Designing a minibinder against a Caulobacteraceae lipoprotein

Target lipoprotein: MKKMVLLALLGLSACETASNRFDVRVGDGEVIGAEFRLCGRQVPLSRSGDRFTGVQPARCEGHGEIQVSFADRQAATCHIGYVTPGLDQVFDFIVRDGRCEAVV

Starting binder: QRVFSIKRPDGGTIRLSVPENLKPERFEVELKKKDGRYIIKVILISENGEKKTFIISITNEEIANEIYELIIEVLKEELQ

Structure prediction before any mutation:
């Protein structure tokens, strides 16, 4: 018999309507990269010049952090505010002198 | 589209996005505890009665109260 029909629809349900967006601008230092840890996951941010960006669906609830790594100094840590389902959020940070500050 | 931005002290900015043709003039915000969660319901209402609704579910009471108050503060300022 056949059994194909089953899973044809599965891929479509992966789309998210709410997301968290992360934007980190690094103002000084020899930056290597940036990654965030959110909801027990570690995801590298995409780099464009001195700016690192990422998007993650709001599937979880809690705090997290972004770690910015340097070749010439200690890593800087950005503390992500509370992530919650059902909201679109943007998290903007500036990293200078080894310190991460939220853009208000 | 029009976006109401609610900036949180911890670096997050909540975005409430509405279609450009929905021109909200008033709002309602409700906070209820249900099944161990705090539910924030935000309704933006246009002059002709059209509505856009947002549902926010939060388990942390302190965060829920903070977001609830911030949303009201921003919407009062934007829709006076």
């Amino acid at each position: 018999m056949k059994k194909m029909v089953l899973l044809a629809l599965l891929g479509l349900s992966a789309c998210e309507t709410a997301s968290n967006r992360f934007d980190v601008r690094v103002g000084d230092g020899e930056v290597i990269g940036a990654e965030f840890r959110l909801c027990g996951r570690q995801v590298p941010l995409s780099r464009s010049g001195d700016r690192f960006t990422g998007v993650q669906p709001a599937r979880c609830e809690g705090h997290g952090e972004i770690q910015v790594s340097f070749a010439d100094r200690q890593a800087a840590t950005c503390h992500i505010g509370y992530v919650t389902p059902g909201l679109d959020q943007v998290f903007d940070f500036i990293v200078r002198d080894g310190r991460c500050e939220a853009v208000v | 589209q029009r976006v109401f931005s609610i900036k949180r002290p911890d670096g997050g900015t909540i975005r409430l996005s509405v279609p450009e043709n929905l021109k909200p003039e008033r709002f309602e915000v409700e906070l209820k505890k249900k099944d161990g969660r705090y539910i924030i319901k935000v309704i933006l209402i246009s002059e002709n009665g059209e509505k856009k609704t947002f549902i926010i579910s939060i388990t942390n009471e302190e965060i829920a109260n903070e977001i609830y108050e911030l949303i009201i503060e921003v919407l009062k300022e934007e829709l006076q």

All structures and shifts in binding described here are computed predictions, not laboratory measurements.

1. The first round makes the change G11Y in strand 2 of the binder, where the glycine only grazes target V90, F91, D92 and A102. The result is a large predicted gain, and this design becomes the reference for further changes. Y11 rests against target Y82 and forms a backbone hydrogen bond to target Q89, while the backbone of binder D10 pairs with that of Y82. The ring probably fills space that glycine leaves empty.

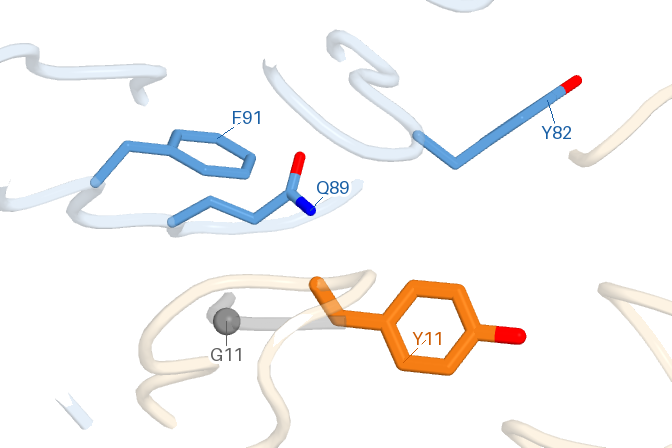
G11Y with the old binder overlaid on the new pose, showing the old residue in gray, the new in orange, and target Y82, Q89 and F91 in blue. Only one of the repeated predictions is pictured each time, with dashes for its possible hydrogen bonds; only those that persist from model to model count as bonds in the text.

2. Next come Y11N, R37H and I63F. Binder Y11 and the helix residue I63 both touch target Y82, and binder R37 forms a salt bridge with target E61. Predicted affinity is lower. The binder shifts, bringing N11 against target F93 and A102, and the salt bridge disappears, although F63 adds contact with target L87. Losing either the tyrosine or the charge pair could be responsible.

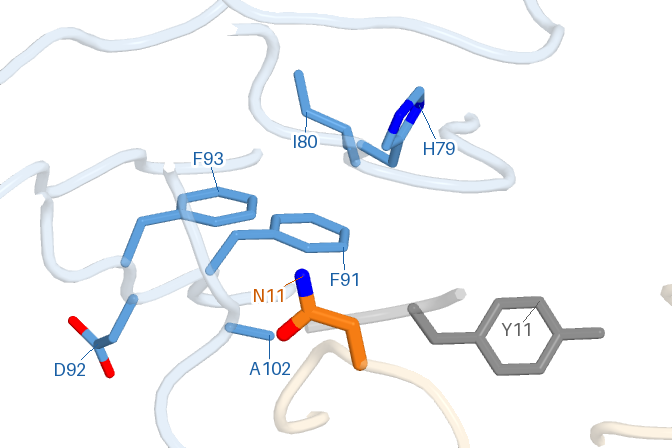
Y11N with the old binder overlaid on the new pose, near target F91, F93 and A102.

3. K7W replaces a strand 1 lysine that skims target V104, and I14Q replaces a strand 2 isoleucine lying against target L87. A large predicted loss follows, and the binder cannot be placed reliably. A polar amide may suit L87 poorly, or the tryptophan may be too bulky.

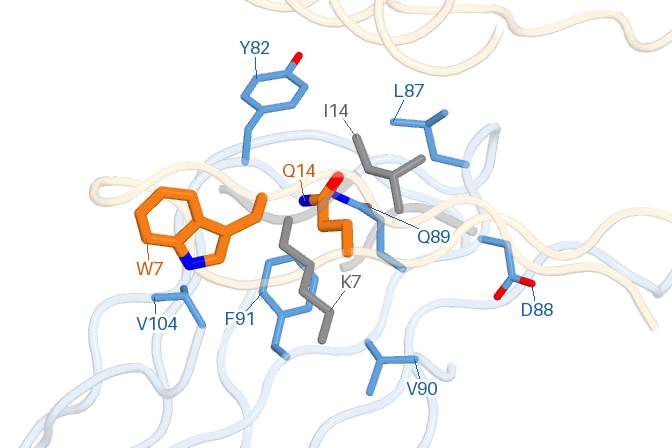
I14Q and K7W overlaid on the earlier pose, with target residues including L87 and V104.

4. E73K reverses a charge on the binder's helix, at a position with no lasting target contact. Predicted affinity is essentially unchanged, and the reference stays. The lysine also makes no stable contact, which probably explains the indifference.

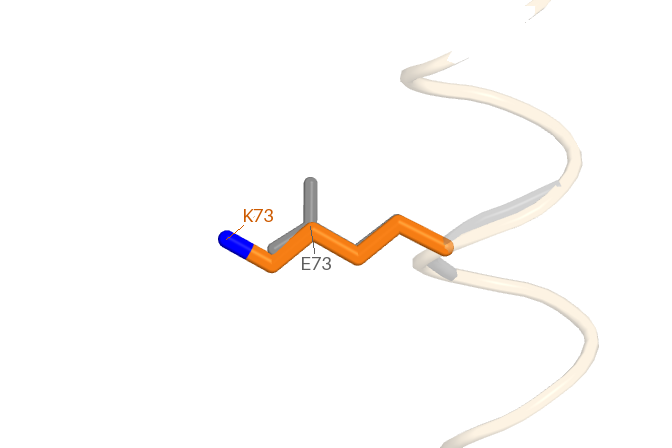
E73K, with no target residue close enough to draw.

5. This round pairs P9L in strand 1 with I55Q in strand 5. The proline sits against target V104, while the isoleucine just brushes target G86. The pair gives a predicted loss. L9 only skims the target, Q55 makes no lasting contact, and binder S57 loses its backbone hydrogen bond to target T84. Proline's rigidity may help seat the binder, though either change could be at fault.

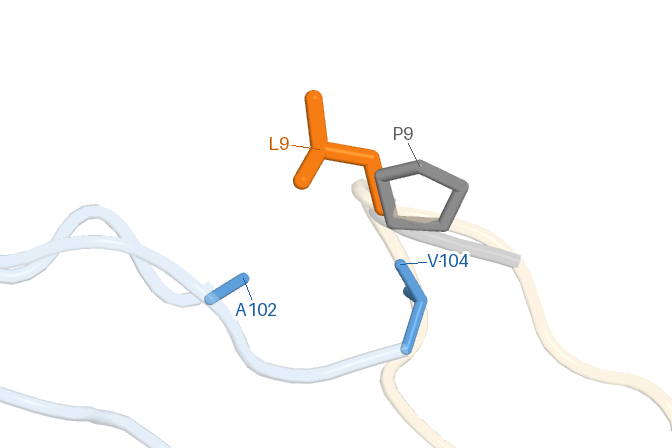
P9L beside target A102 and V104.

6. Y11G removes the ring that meets target Y82, and K33R alters a strand 3 position with no lasting contact. Predicted affinity is much lower. G11 hardly reaches the target, R33 stays unengaged, and binder P9 and D10 lose their links to target V104 and Y82. This mirrors round 1, pointing to the missing tyrosine.

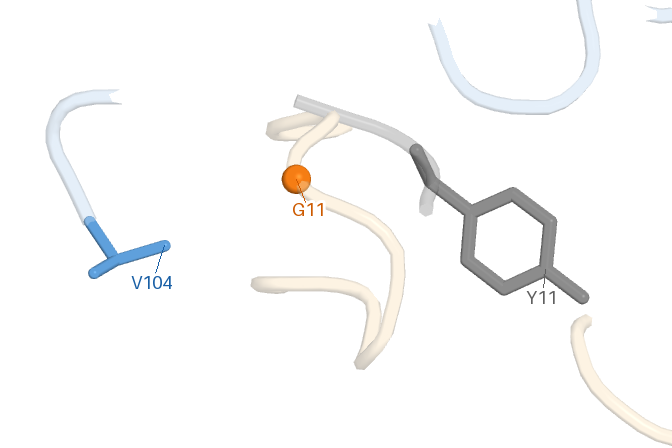
Y11G with the old binder overlaid on the new pose, and target V104 drawn.

7. Two binder loops are altered by D10L and T59K. D10 pairs its backbone with target Y82, while T59 touches and hydrogen-bonds to target E61. Predicted affinity is higher, and both changes enter the reference. L10 lies against target G81 and makes backbone hydrogen bonds with both G81 and Y82. K59 keeps the backbone bond to E61 but not threonine's other hydrogen bond. Leucine may cover the glycine better, and lysine may complement the nearby acid; their contributions are not separated.

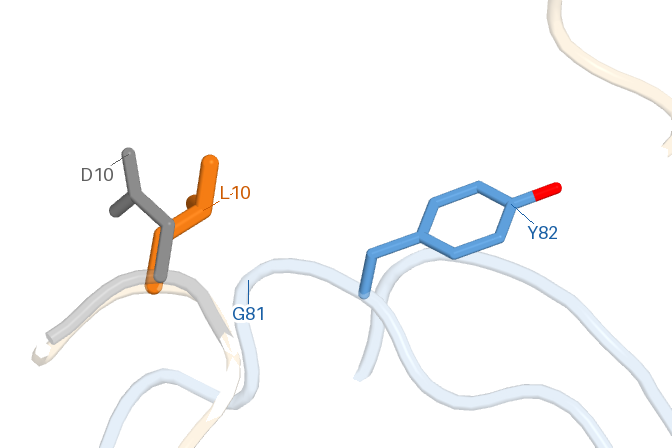
D10L beside target G81 and Y82.

8. L10D, N60Y and N65K are tried together. Binder L10 covers target G81, the loop residue N60 touches target Y82, and N65 in the helix has no lasting contact. Predicted affinity holds about level, so none is kept. D10 loses the links to G81, while Y60 remains against Y82. A cost at one position might be masking a benefit at another.

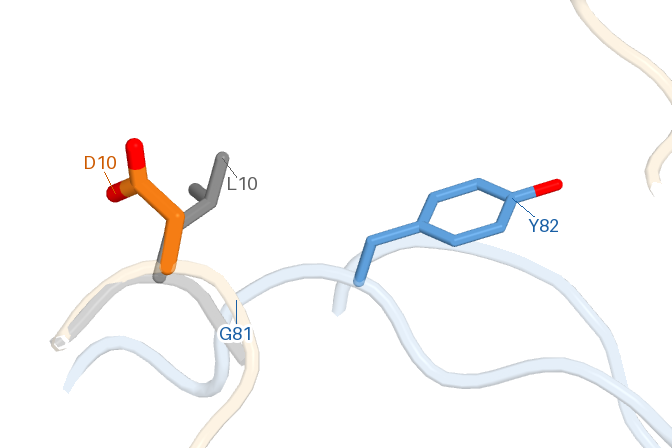
L10D beside target G81 and Y82.

9. Y11N returns, now with S57T in strand 5. The tyrosine contacts target Y82 and Q89, and the serine has a backbone hydrogen bond to target T84. The predicted loss is large, and no dependable binding arrangement emerges. Earlier rounds suggest that a small amide cannot replace the ring, although the branched threonine may also contribute.

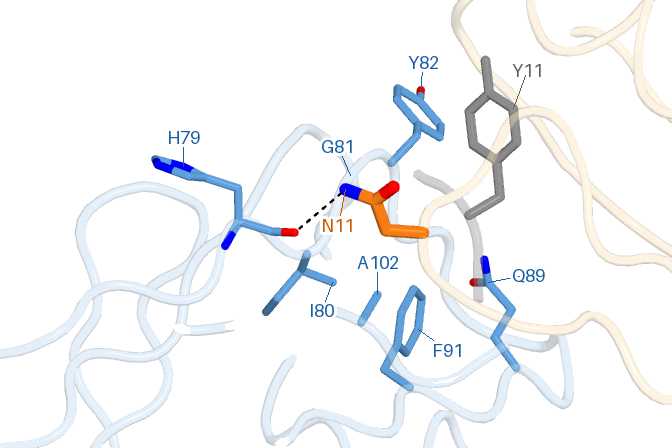
Y11N among target residues including G81, Y82 and Q89.

10. S5N and R8L in strand 1 accompany N60Y. Binder S5 has no lasting contact, R8 grazes target V104, and N60 meets target Y82. Together they bring a predicted gain, and all three join the reference. Y60 rests against Y82, while N5 and L8 make no stable contact. Binder Y11 and R15 add contacts with target G81 and V90, respectively, though binder L10 loses its backbone bond to Y82. Contact between aromatic rings is a plausible, but not isolated, cause.

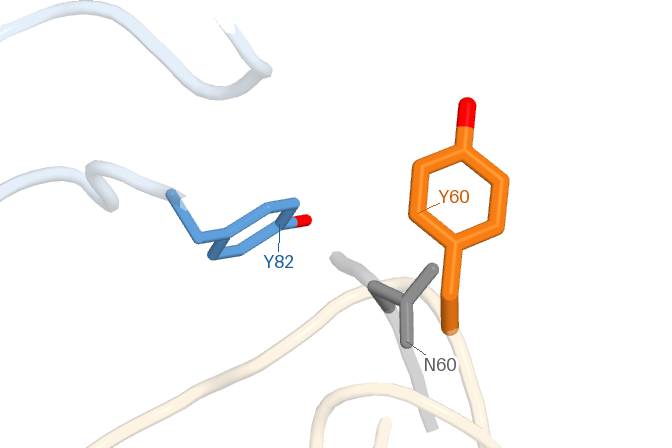
N60Y beside target Y82.

11. The changes are Y11F, I58R and K59Y. Binder Y11 touches target G81 and Y82, I58 in strand 5 also meets Y82, and K59 has a backbone hydrogen bond to target E61. Predicted affinity falls sharply, leaving the binder's placement uncertain. Putting a charge in place of nonpolar I58 may be costly, so this round does not establish whether the Y11 hydroxyl matters.

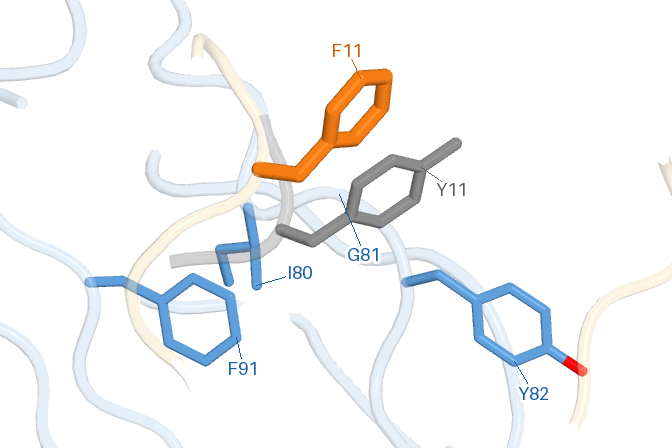
Y11F with target I80, G81, Y82 and F91.

12. R15K is combined with I58Y. Binder R15 in strand 2 makes a backbone pairing and a salt bridge with target D88 and touches target V90; I58 lies against target Y82. The outcome is a large predicted loss. K15 keeps all but the salt bridge, while Y58 also reaches target T84, and binder S57 loses its bond there. Lysine may lack arginine's reach, or the larger ring may crowd strand 5.

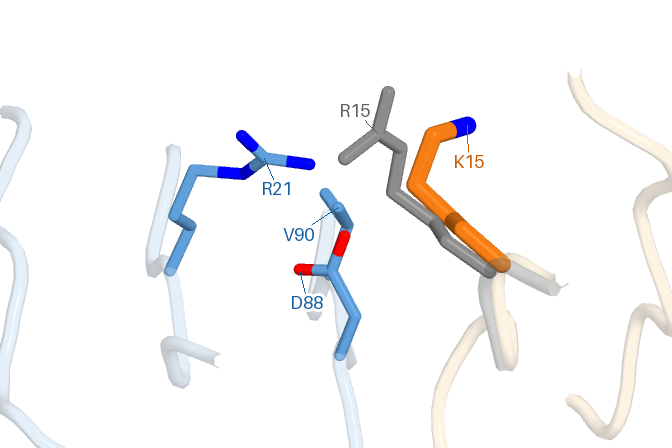
R15K with target R21, D88 and V90.

13. Y11G is paired with R37K, replacing the ring against target G81 and Y82 and the strand 4 arginine that bridges to target E61. Predicted affinity is far lower. G11 makes only glancing contacts, and K37 forms no salt bridge despite its charge. The missing ring could explain the drop by itself, leaving the cost of R37K uncertain.

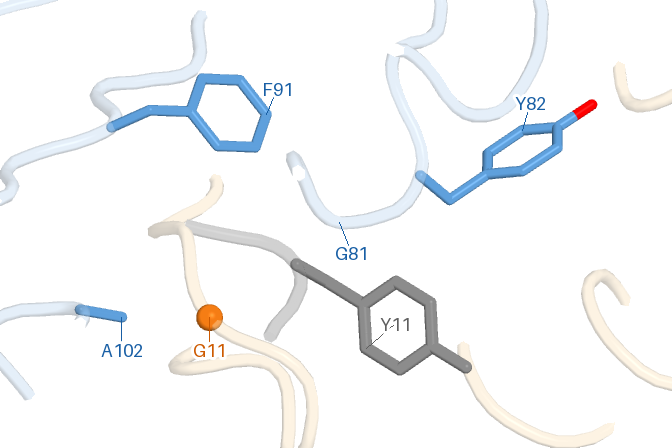
Y11G with target G81, Y82, F91 and A102.

14. Y60M alone replaces the loop tyrosine that lies against target Y82. This produces a predicted loss. Methionine still touches Y82, so the contacts alone do not explain it, but a flat, rigid ring may fit there better than a flexible chain.

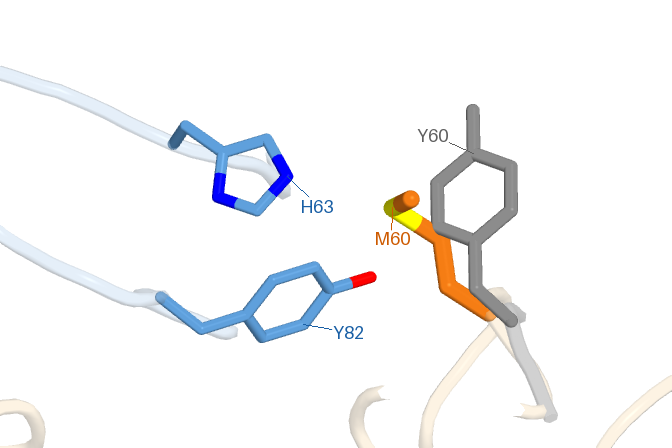
Y60M beside target H63 and Y82.

15. L10Q and T13L alter two binder residues whose backbones pair with target G81 and V90, respectively; L10 also covers G81. A large predicted loss results. Both backbone pairings survive, but Q10 no longer nestles against G81, and binder P9 leaves target V104. Position 10 may prefer a nonpolar side chain, or strand 2 may benefit from threonine's tendency to form strands.

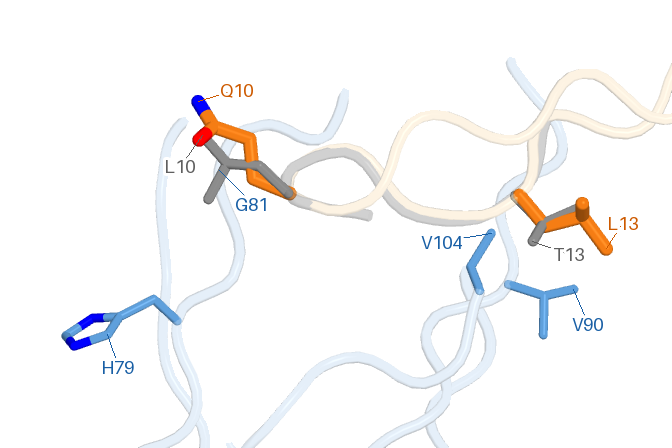
L10Q and T13L with target H79, G81, V90 and V104.

16. I56E puts an acid in strand 5, where isoleucine meets target L87. Predicted affinity drops steeply. E56 still touches L87, but binder P9, L10 and S57 lose contacts with target V104, G81 and T84, respectively. A charge against this nonpolar side chain probably unsettles the wider interface.

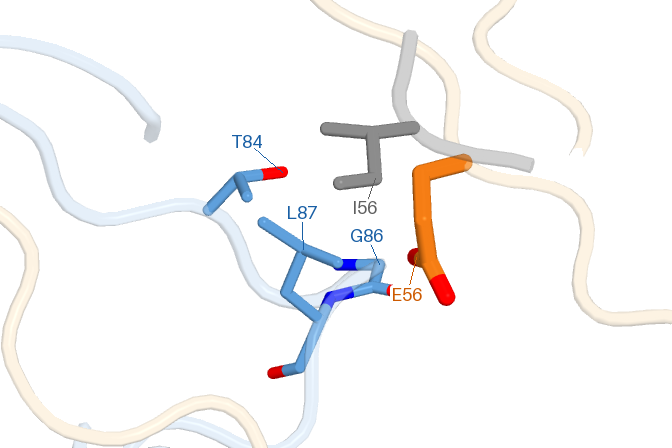
I56E with target T84, G86 and L87.

The best design is the reference from round 10, carrying S5N, R8L, D10L, G11Y, T59K and N60Y. Its predicted affinity is much higher than the starting binder's, and its interface is modelled with confidence.

Final binder: QRVFNIKLPLYGTIRLSVPENLKPERFEVELKKKDGRYIIKVILISENGEKKTFIISIKYEEIANEIYELIIEVLKEELQ

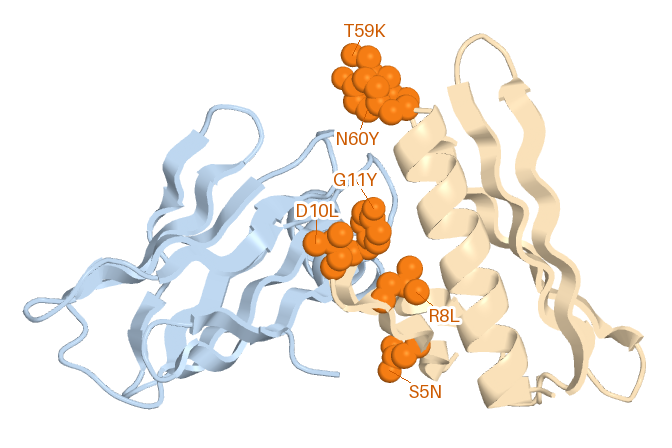
The final complex, with the target pale blue, the binder pale orange, and side chains that differ from the start as orange spheres.

The predictions favor a binder that surrounds target Y82 with aromatic and nonpolar side chains. Tyrosine at binder position 11 has the strongest support, followed by tyrosine at 60, with isoleucines at 58 and 63 completing the patch. They also favor a nonpolar residue at 56 against target L87. Combined changes suggest, less firmly, isoleucine at 14 against that same leucine, leucine at 10 over target G81, proline at 9 beside target V104, and arginines at 15 and 37 for target D88 and E61. Backbone hydrogen bonds from binder positions 10, 11, 13, 15, 57 and 59 tie the modelled interface together. The predictions disfavor glycine or asparagine at 11, methionine at 60 and an acid at 56, and they counsel caution about polar replacements at 10, 14 or 58 and about treating lysine as a substitute for either arginine.